The target is a pyridoxamine 5'-phosphate oxidase N-terminal domain-containing protein from Actinomycetota: MVAVRMDLDQALEFARGTQRSVLTAIRRDGRPQLSNVLHTVAPDGAVLISITADRAKYHNLRRDPWAALHVTSEDFRSYVVLEADVTLTPVATTPDDPAIDALVDYYRLAAGEHPDWTDYRRAMVADRRVLARLTPHRAYGLLERVSG

The starting binder is a 126-residue nanobody: QVQLVESGGGLVQAGGSLRLSCAASGRSVRSLNMGWYRQAPGKQRELVAAITVKGKTNYGDFVKGRFTISRGNAKNTVYLQMNSLSVEDTAVYYCAAASFPGDLSSLSFDFEYEYWGQGTQVTVSS

Predicted starting complex, target first:
């Protein structure tokens, strides 16, 4: 079977069922830069990825804010690709920065309440962590029907 | 900013027990997702045990109830109690920690951990 264009809501529902994916960003020379990431699909359909500002994917996304996200089933029989525009929160220098609020909201969505938000906020600043927000505008892939 | 130091490794006879310790500095172990990984010669690094900030635990399939991960908050230390050891448990054991959210499935991947210890050797003789 060949990959076909998919309804965005269908592709997002598939992506919501897992947290593991491969992110493709575009290098300065136009070649792809691929990496394993953890993703979370927000209720509004955005795809959220937490990254540190020292990574190649951060620099590539900052320069060229487009990404593709490949999400596959564990048995490798189904997959979707989401093509998306990307926004990145700025690298925060203080724990009360709105960029850190975005990371707190992301954590709540992914894992619920943190036992020490003050410590979490300081760690996000120290690690230079940012939130990548992918806004999907195209999907394609292959969804295998489940037997039984 | 987080340093992890493993201890408690060594030589032990099959059927015996060891307790590994991972002392953390820089941050409280209550605030970190923590894990133990091992790597034997010629094999890939594999999950032994993980514990989330909320206290949920996961174990590698090979553990089969023999090992227990726990948190000692007063000493800022994470432990791995290993019982009924066999020769197949011989490996370097690594402590690891992460600050960002992860569920038990994501904590099975070593690339999700930001901080790593130097490892401690466990050798099980027959």
């Amino acid at each position: 079977m060949v990959a076909v264009r998919m309804d965005l809501d269908q592709a997002l529902e598939f992506a919501r069922g897992t947290q593991r994916s491969v992110l493709t960003a575009i290098r300065r020379d136009g070649r792809p830069q691929l990496s394993n990431v953890l993703h979370t699909v927000a209720p509004d359909g955005a795809v959220l990825i937490s990254i540190t500002a020292d990574r190649a994917k951060y620099h590539n996304l900052r320069r060229d804010p487009w990404a593709a996200l490949h999400v596959t089933s564990e048995d490798f029989r189904s997959y979707v690709v989401l093509e998306a525009d990307v926004t990145l929160t700025p690298v925060a220098t203080t724990p009360d920065d709105p960029a850190i609020d975005a990371l707190v909201d992301y954590y709540r969505l992914a894992a619920g309440e943190h036992p020490d938000w003050t410590d979490y906020r300081r760690a996000m600043v120290a690690d230079r962590r940012v939130l990548a927000r992918l806004t999907p505008h195209r999907a394609y892939g292959l969804l295998e029907r489940v037997s039984g | 900013q987080v340093q992890l130091v493993e201890s408690g490794g060594g030589l032990v006879q099959a059927g015996g027990s060891l307790r590994l310790s991972c002392a953390a500095s820089g941050r409280s172990v209550r605030s970190l997702n923590m894990g133990w990984y091992r790597q034997a010669p010629g094999k890939q690094r594999e999950l032994v045990a993980a514990i989330t900030v909320k206290g949920k635990t996961n174990y590698g399939d090979f553990v089969k109830g023999r090992f227990t991960i726990s948190r000692g908050n007063a000493k800022n230390t994470v432990y791995l109690q290993m019982n009924s050891l066999s020769v197949e448990d011989t490996a370097v054991y690594y402590c690891a920690a992460a600050s960002f959210p992860g569920d038990l499935s994501s904590l099975s991947f070593d690339f999700e951990y930001e901080y790593w210890g130097q490892g401690t050797q466990v050798t099980v003789s027959s």

The target site spans strands (Arg20, Asn36 to Leu38, Ser50, Arg129), helices (including Tyr106, Tyr107, Ala110, Asp119 and Asp127) and a loop from Ala111 to Asp116. The nanobody meets it mostly through CDR3, with further contacts from CDR1 and CDR2. Numbering is sequential along each chain and follows no antibody scheme.

All structures here are modeled, so every effect on binding is a prediction. Each round tests one or more swaps in the binder against the baseline, the best design so far.

Q: The binder's Phe111, in CDR3, rests against target Asn36. What happens with tryptophan in place of Phe111?

A: The swap is predicted to strengthen binding and joins the baseline. Tryptophan reaches target Arg20, Val37 and Leu38 as well as Asn36, so its larger ring probably covers the strand surface more fully. Elsewhere, binder Arg27 shifts its salt bridge from target Asp119 to Asp127.

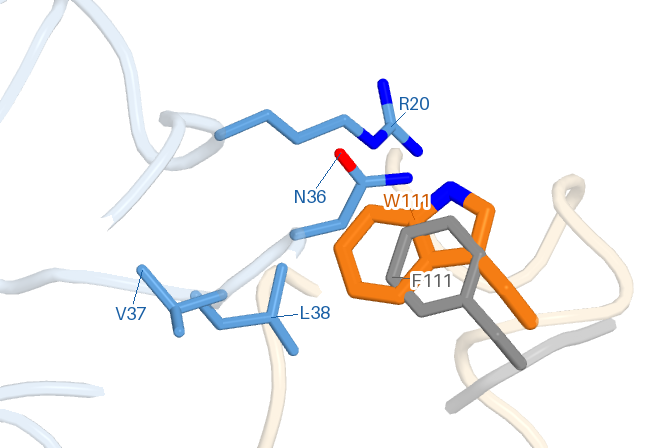
Tryptophan (orange) in place of Phe111 (gray), with target Arg20, Asn36, Val37 and Leu38 in blue. Throughout, dashed lines are the polar contacts of just the one model drawn; the discussion ignores those that don't recur across predictions.

Q: In CDR1, Ser31 hydrogen-bonds to target Asp119. How does leucine in place of Ser31 fare?

A: Predicted binding is about the same, and the baseline stays. Leucine loses the hydrogen bond but lies against target His114, Pro115, Asp116 and Asp119, which may be an even trade.

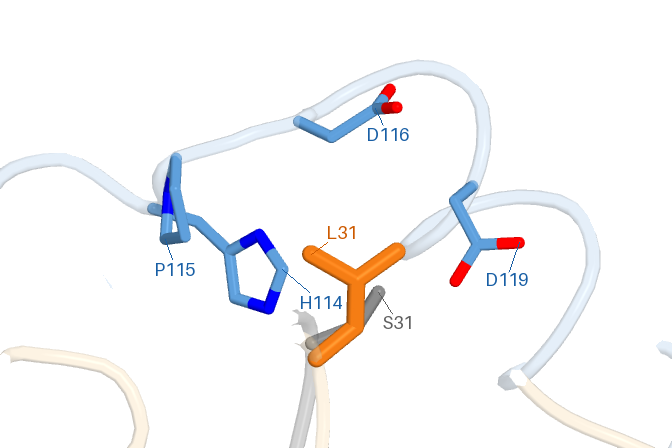
Leucine in place of Ser31, beside target His114, Pro115, Asp116 and Asp119.

Q: In CDR3, Phe100 contacts target Leu38 and Arg129, and Phe109 contacts target Arg20. What follows from glutamine in place of Phe100 together with leucine in place of Phe109?

A: The pair is predicted to stabilize the complex, and both carry forward. Glutamine keeps the Arg129 contact, and leucine stays on Arg20. Nearby bonds rearrange: for example, binder Ser105 gains a hydrogen bond to target Arg20, and binder Arg27 returns to target Asp119. Smaller side chains may let CDR3 settle better, though neither swap can be credited alone.

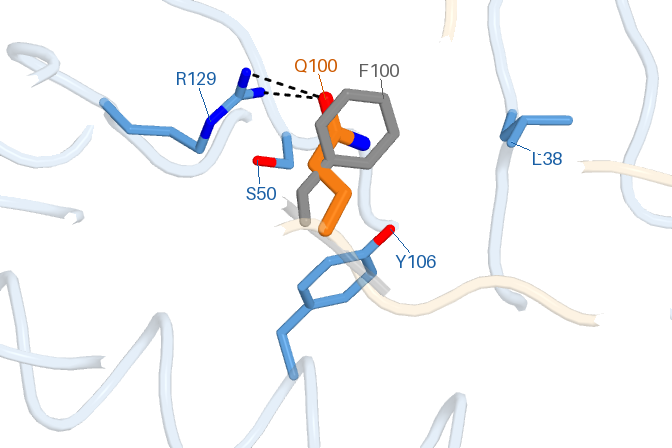
Glutamine in place of Phe100, with target Leu38, Ser50, Tyr106 and Arg129.

Q: Binder Ser31 now makes a backbone hydrogen bond to target His114. What does tyrosine in place of Ser31 do?

A: It is predicted to weaken binding greatly, so serine remains. Tyrosine keeps that bond, touches the same target residues as leucine did, and adds a hydrogen bond to target Asp116. These contacts do not explain the loss.

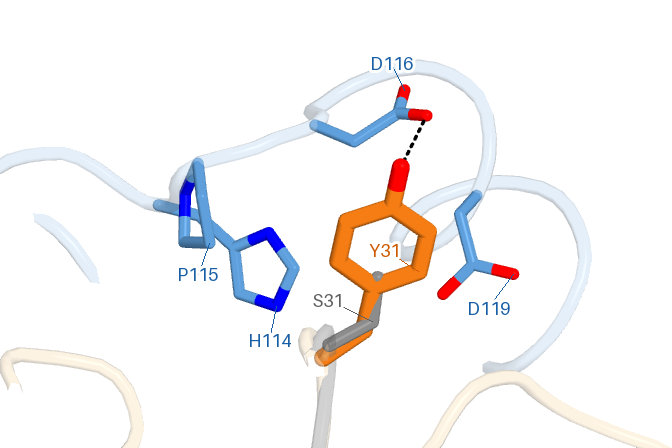
Tyrosine in place of Ser31, beside target His114, Pro115, Asp116 and Asp119.

Q: Glu114 of CDR3 forms a salt bridge with target Arg129 while sitting near the like-charged target Asp127. What about aspartate in place of Glu114?

A: This swap is predicted to improve binding and enters the baseline. Both the salt bridge and the nearby like charge persist, so the contacts give no clear reason. Perhaps the shorter side chain holds its charge in a better position.

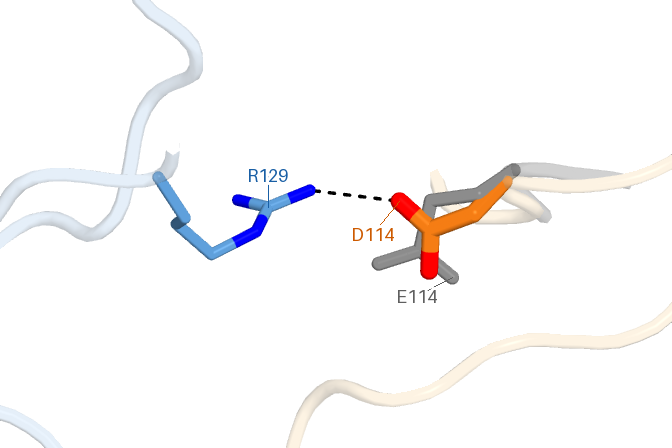
Aspartate in place of Glu114, next to target Arg129.

Q: Ser99 of CDR3 only grazes target Tyr107, Tyr120, Ala123, Met124 and Asp127. How does the complex respond to phenylalanine in place of Ser99?

A: The swap is predicted to destabilize the complex and is dropped. The ring does settle against target Tyr120, Ala123 and Met124, but its bulk may crowd a space better suited to a small residue.

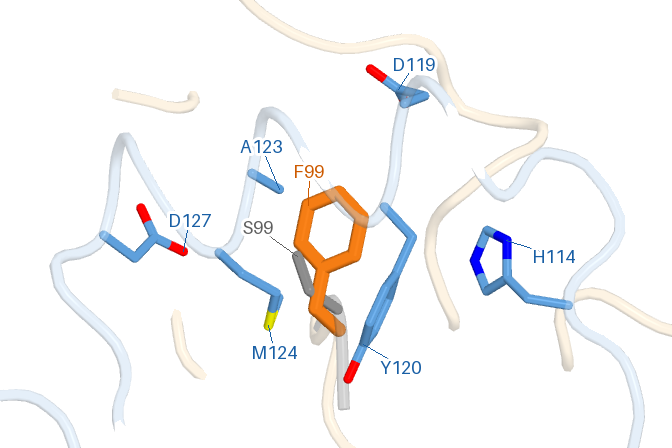
Phenylalanine in place of Ser99, with target residues including Tyr120, Ala123, Met124 and Asp127.

Q: Ala98 of CDR3 has no lasting contact with the target. What comes of threonine in place of Ala98?

A: Binding is predicted to be essentially unchanged, and alanine stays. Threonine does not engage the target either, which probably explains the tie.

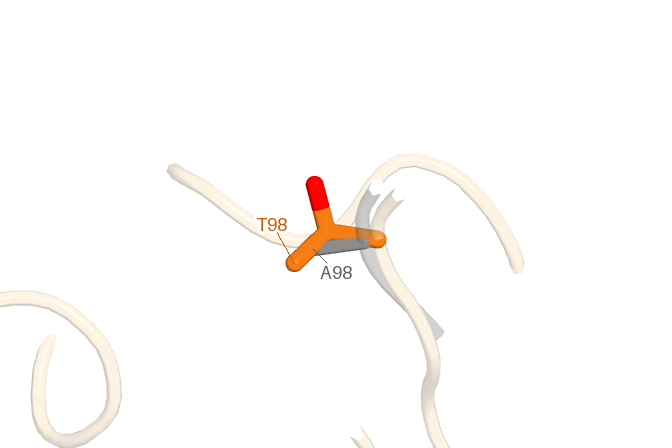
Threonine in place of Ala98, with no target residue near enough to draw.

Q: Arg30 of CDR1 hydrogen-bonds to the backbone of target Pro115, and Glu112 of CDR3 leans on target Leu38. What happens with serine in place of Arg30 and alanine in place of Glu112?

A: Together they are predicted to impair binding, and neither is kept. Both shortened side chains only brush their former partners. Either loss could be responsible, and this round cannot separate them.

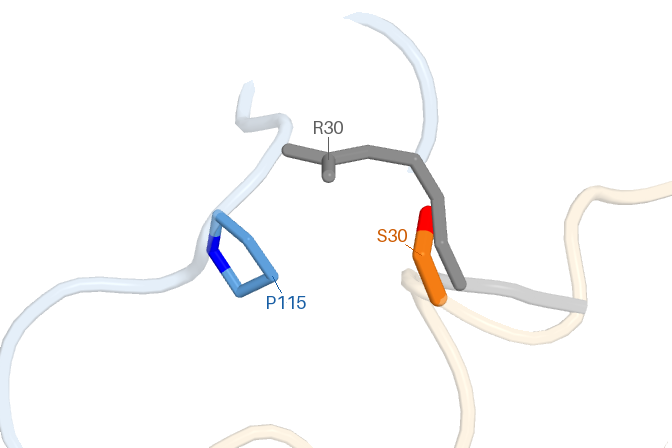
Serine in place of Arg30, near target Pro115.

Q: Tyr115 of CDR3 lies against target Asp127 and hydrogen-bonds to it. What is the effect of alanine in place of Tyr115?

A: The baseline holds, because the swap is predicted to weaken binding sharply. Alanine keeps no steady contact with the target, suggesting that the ring, its hydroxyl or both matter here.

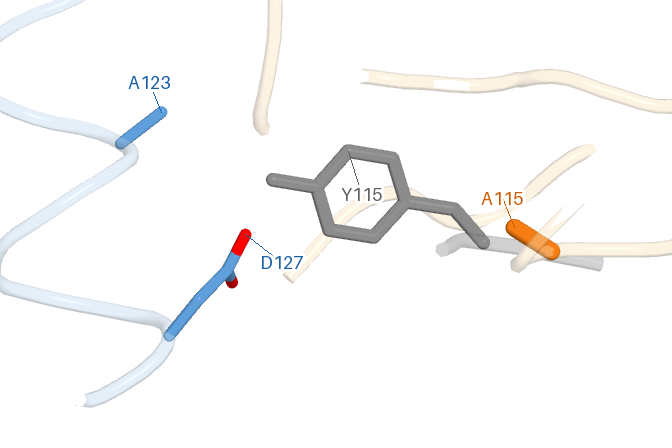
Alanine in place of Tyr115, with target Ala123 and Asp127.

Q: Binder Trp111 now covers target Asn36, Val37 and Leu38. How does leucine in place of Trp111 compare?

A: Leucine is predicted to impair binding, so tryptophan stays. The Val37 contact disappears, as does the bond from binder Arg30 to target Pro115. Like phenylalanine, leucine seems too small to span this patch.

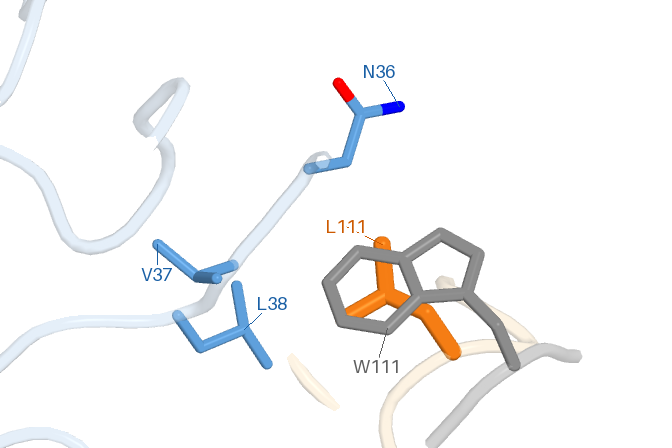
Leucine in place of Trp111, with target Asn36, Val37 and Leu38.

Q: Binder Arg30 donates a hydrogen bond to the backbone of target Pro115. What does leucine in place of Arg30 do by itself?

A: It is predicted to destabilize the complex and is set aside. Leucine hardly reaches Pro115, and its nonpolar side chain cannot donate a hydrogen bond, a likely cause of the loss.

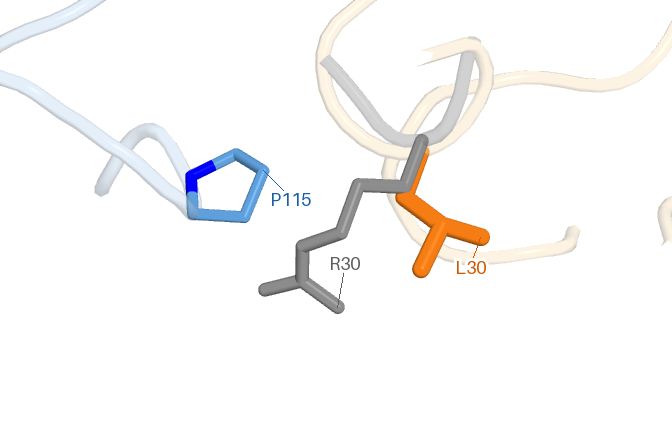
Leucine in place of Arg30, near target Pro115.

Q: Starting from that same bond to target Pro115, what about lysine in place of Arg30?

A: This swap is predicted to weaken binding severely, and arginine remains. Lysine keeps the positive charge but loses the bond and only skims Pro115. Arginine's reach and hydrogen-bonding geometry thus appear to matter more than charge, though the contacts do not show why lysine costs more than leucine.

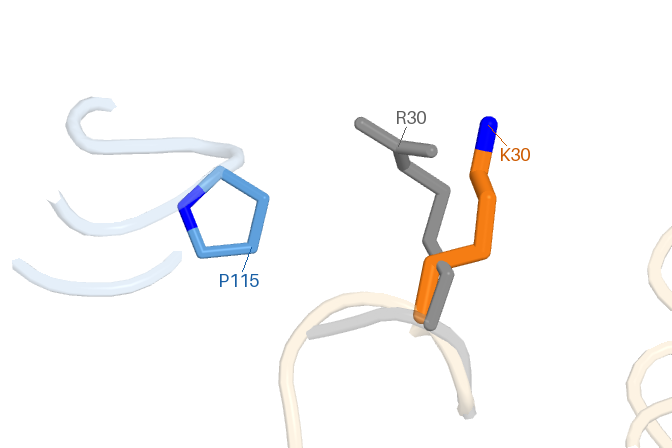
Lysine in place of Arg30, near target Pro115.

Q: Binder Tyr115 meets target Asp127 through both packing and a hydrogen bond. What follows from leucine in place of Tyr115?

A: Leucine is predicted to impair binding heavily and is discarded. Like alanine, it loses touch with the target, so hydrophobic bulk apparently cannot replace a ring that presents a hydroxyl to the carboxylate.

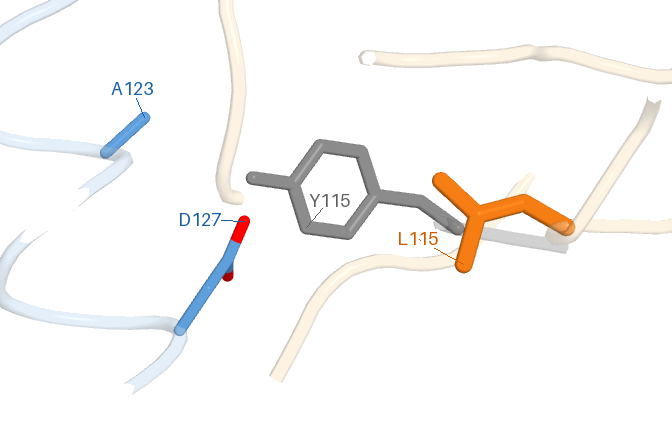
Leucine in place of Tyr115, with target Ala123 and Asp127.

Q: Pro101 of CDR3 nestles against target Tyr106, Tyr107 and Ala110. How does valine in place of Pro101 fare?

A: The swap is predicted to destabilize the complex greatly, so proline stays. Valine touches the same residues, while binder Tyr115 loses its packing against target Asp127. Proline's constrained backbone may hold CDR3 in a shape that valine cannot maintain.

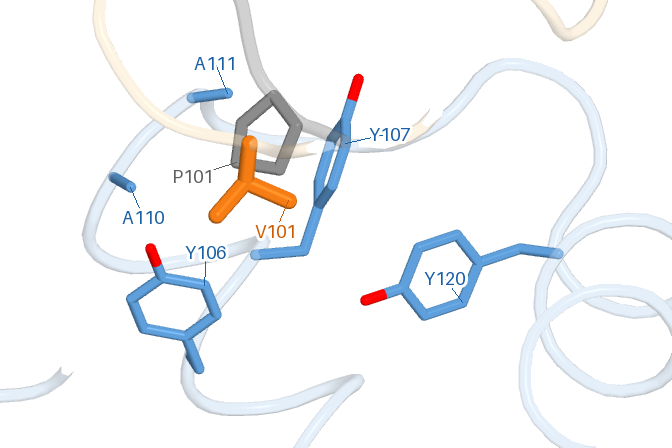
Valine in place of Pro101, with target Tyr106, Tyr107, Ala110, Ala111 and Tyr120.

Q: Binder Gln100 now hydrogen-bonds to target Ser50 and touches target Arg129, while binder Leu109 rests on target Arg20. What happens with histidine in place of Gln100 and phenylalanine in place of Leu109?

A: The pair is predicted to weaken binding by a wide margin, and the baseline stands. Histidine contacts target Leu38 instead of Ser50 and Arg129, phenylalanine stays on Arg20, and binder Tyr115 loses its packing against target Asp127. The missing Ser50 bond may contribute, but neither swap is tested alone.

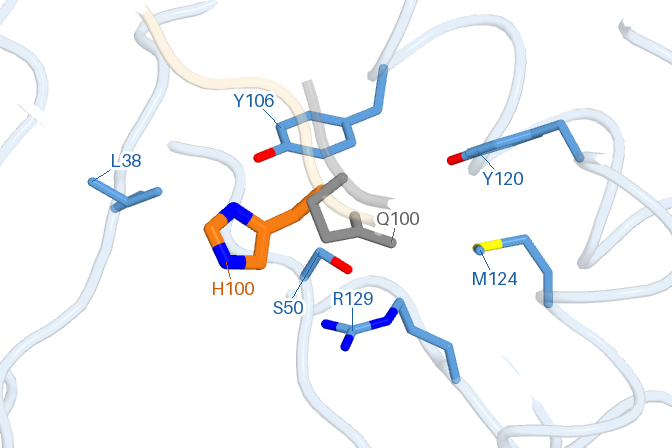
Histidine in place of Gln100, with target residues including Leu38, Ser50 and Arg129.

The best design carries glutamine in place of Phe100, leucine in place of Phe109, tryptophan in place of Phe111 and aspartate in place of Glu114. Together these swaps are predicted to strengthen binding greatly over the start, and the interface is modeled with confidence.

Its sequence is: QVQLVESGGGLVQAGGSLRLSCAASGRSVRSLNMGWYRQAPGKQRELVAAITVKGKTNYGDFVKGRFTISRGNAKNTVYLQMNSLSVEDTAVYYCAAASQPGDLSSLSLDWEYDYWGQGTQVTVSS

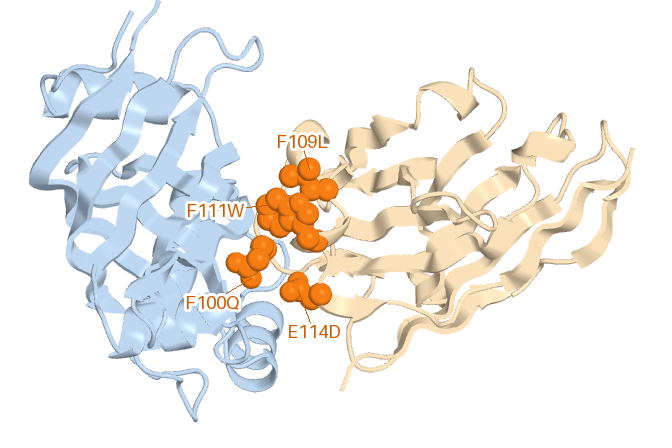
The whole final complex, with the target pale blue, the binder pale orange and the side chains that differ from the start as orange spheres.

Against this target, the predictions favor an interface carried by CDR3. That means a broad aromatic ring at binder position 111 over target Asn36 to Leu38, proline at 101 against target Tyr106 and Tyr107, tyrosine at 115 bonded to target Asp127, and a short acid at 114 beside target Arg129. Binder Gln100 and Leu109 are favored as a pair. In CDR1, the predictions prefer arginine at 30, bonded to the backbone of target Pro115.

They disfavor large aromatic rings at binder positions 31 and 99, aliphatic replacements at 30, 101, 111 and 115, and even the seemingly conservative lysine at 30. Added contacts alone do not ensure better predicted binding, since a side chain's size and geometry also appear to matter.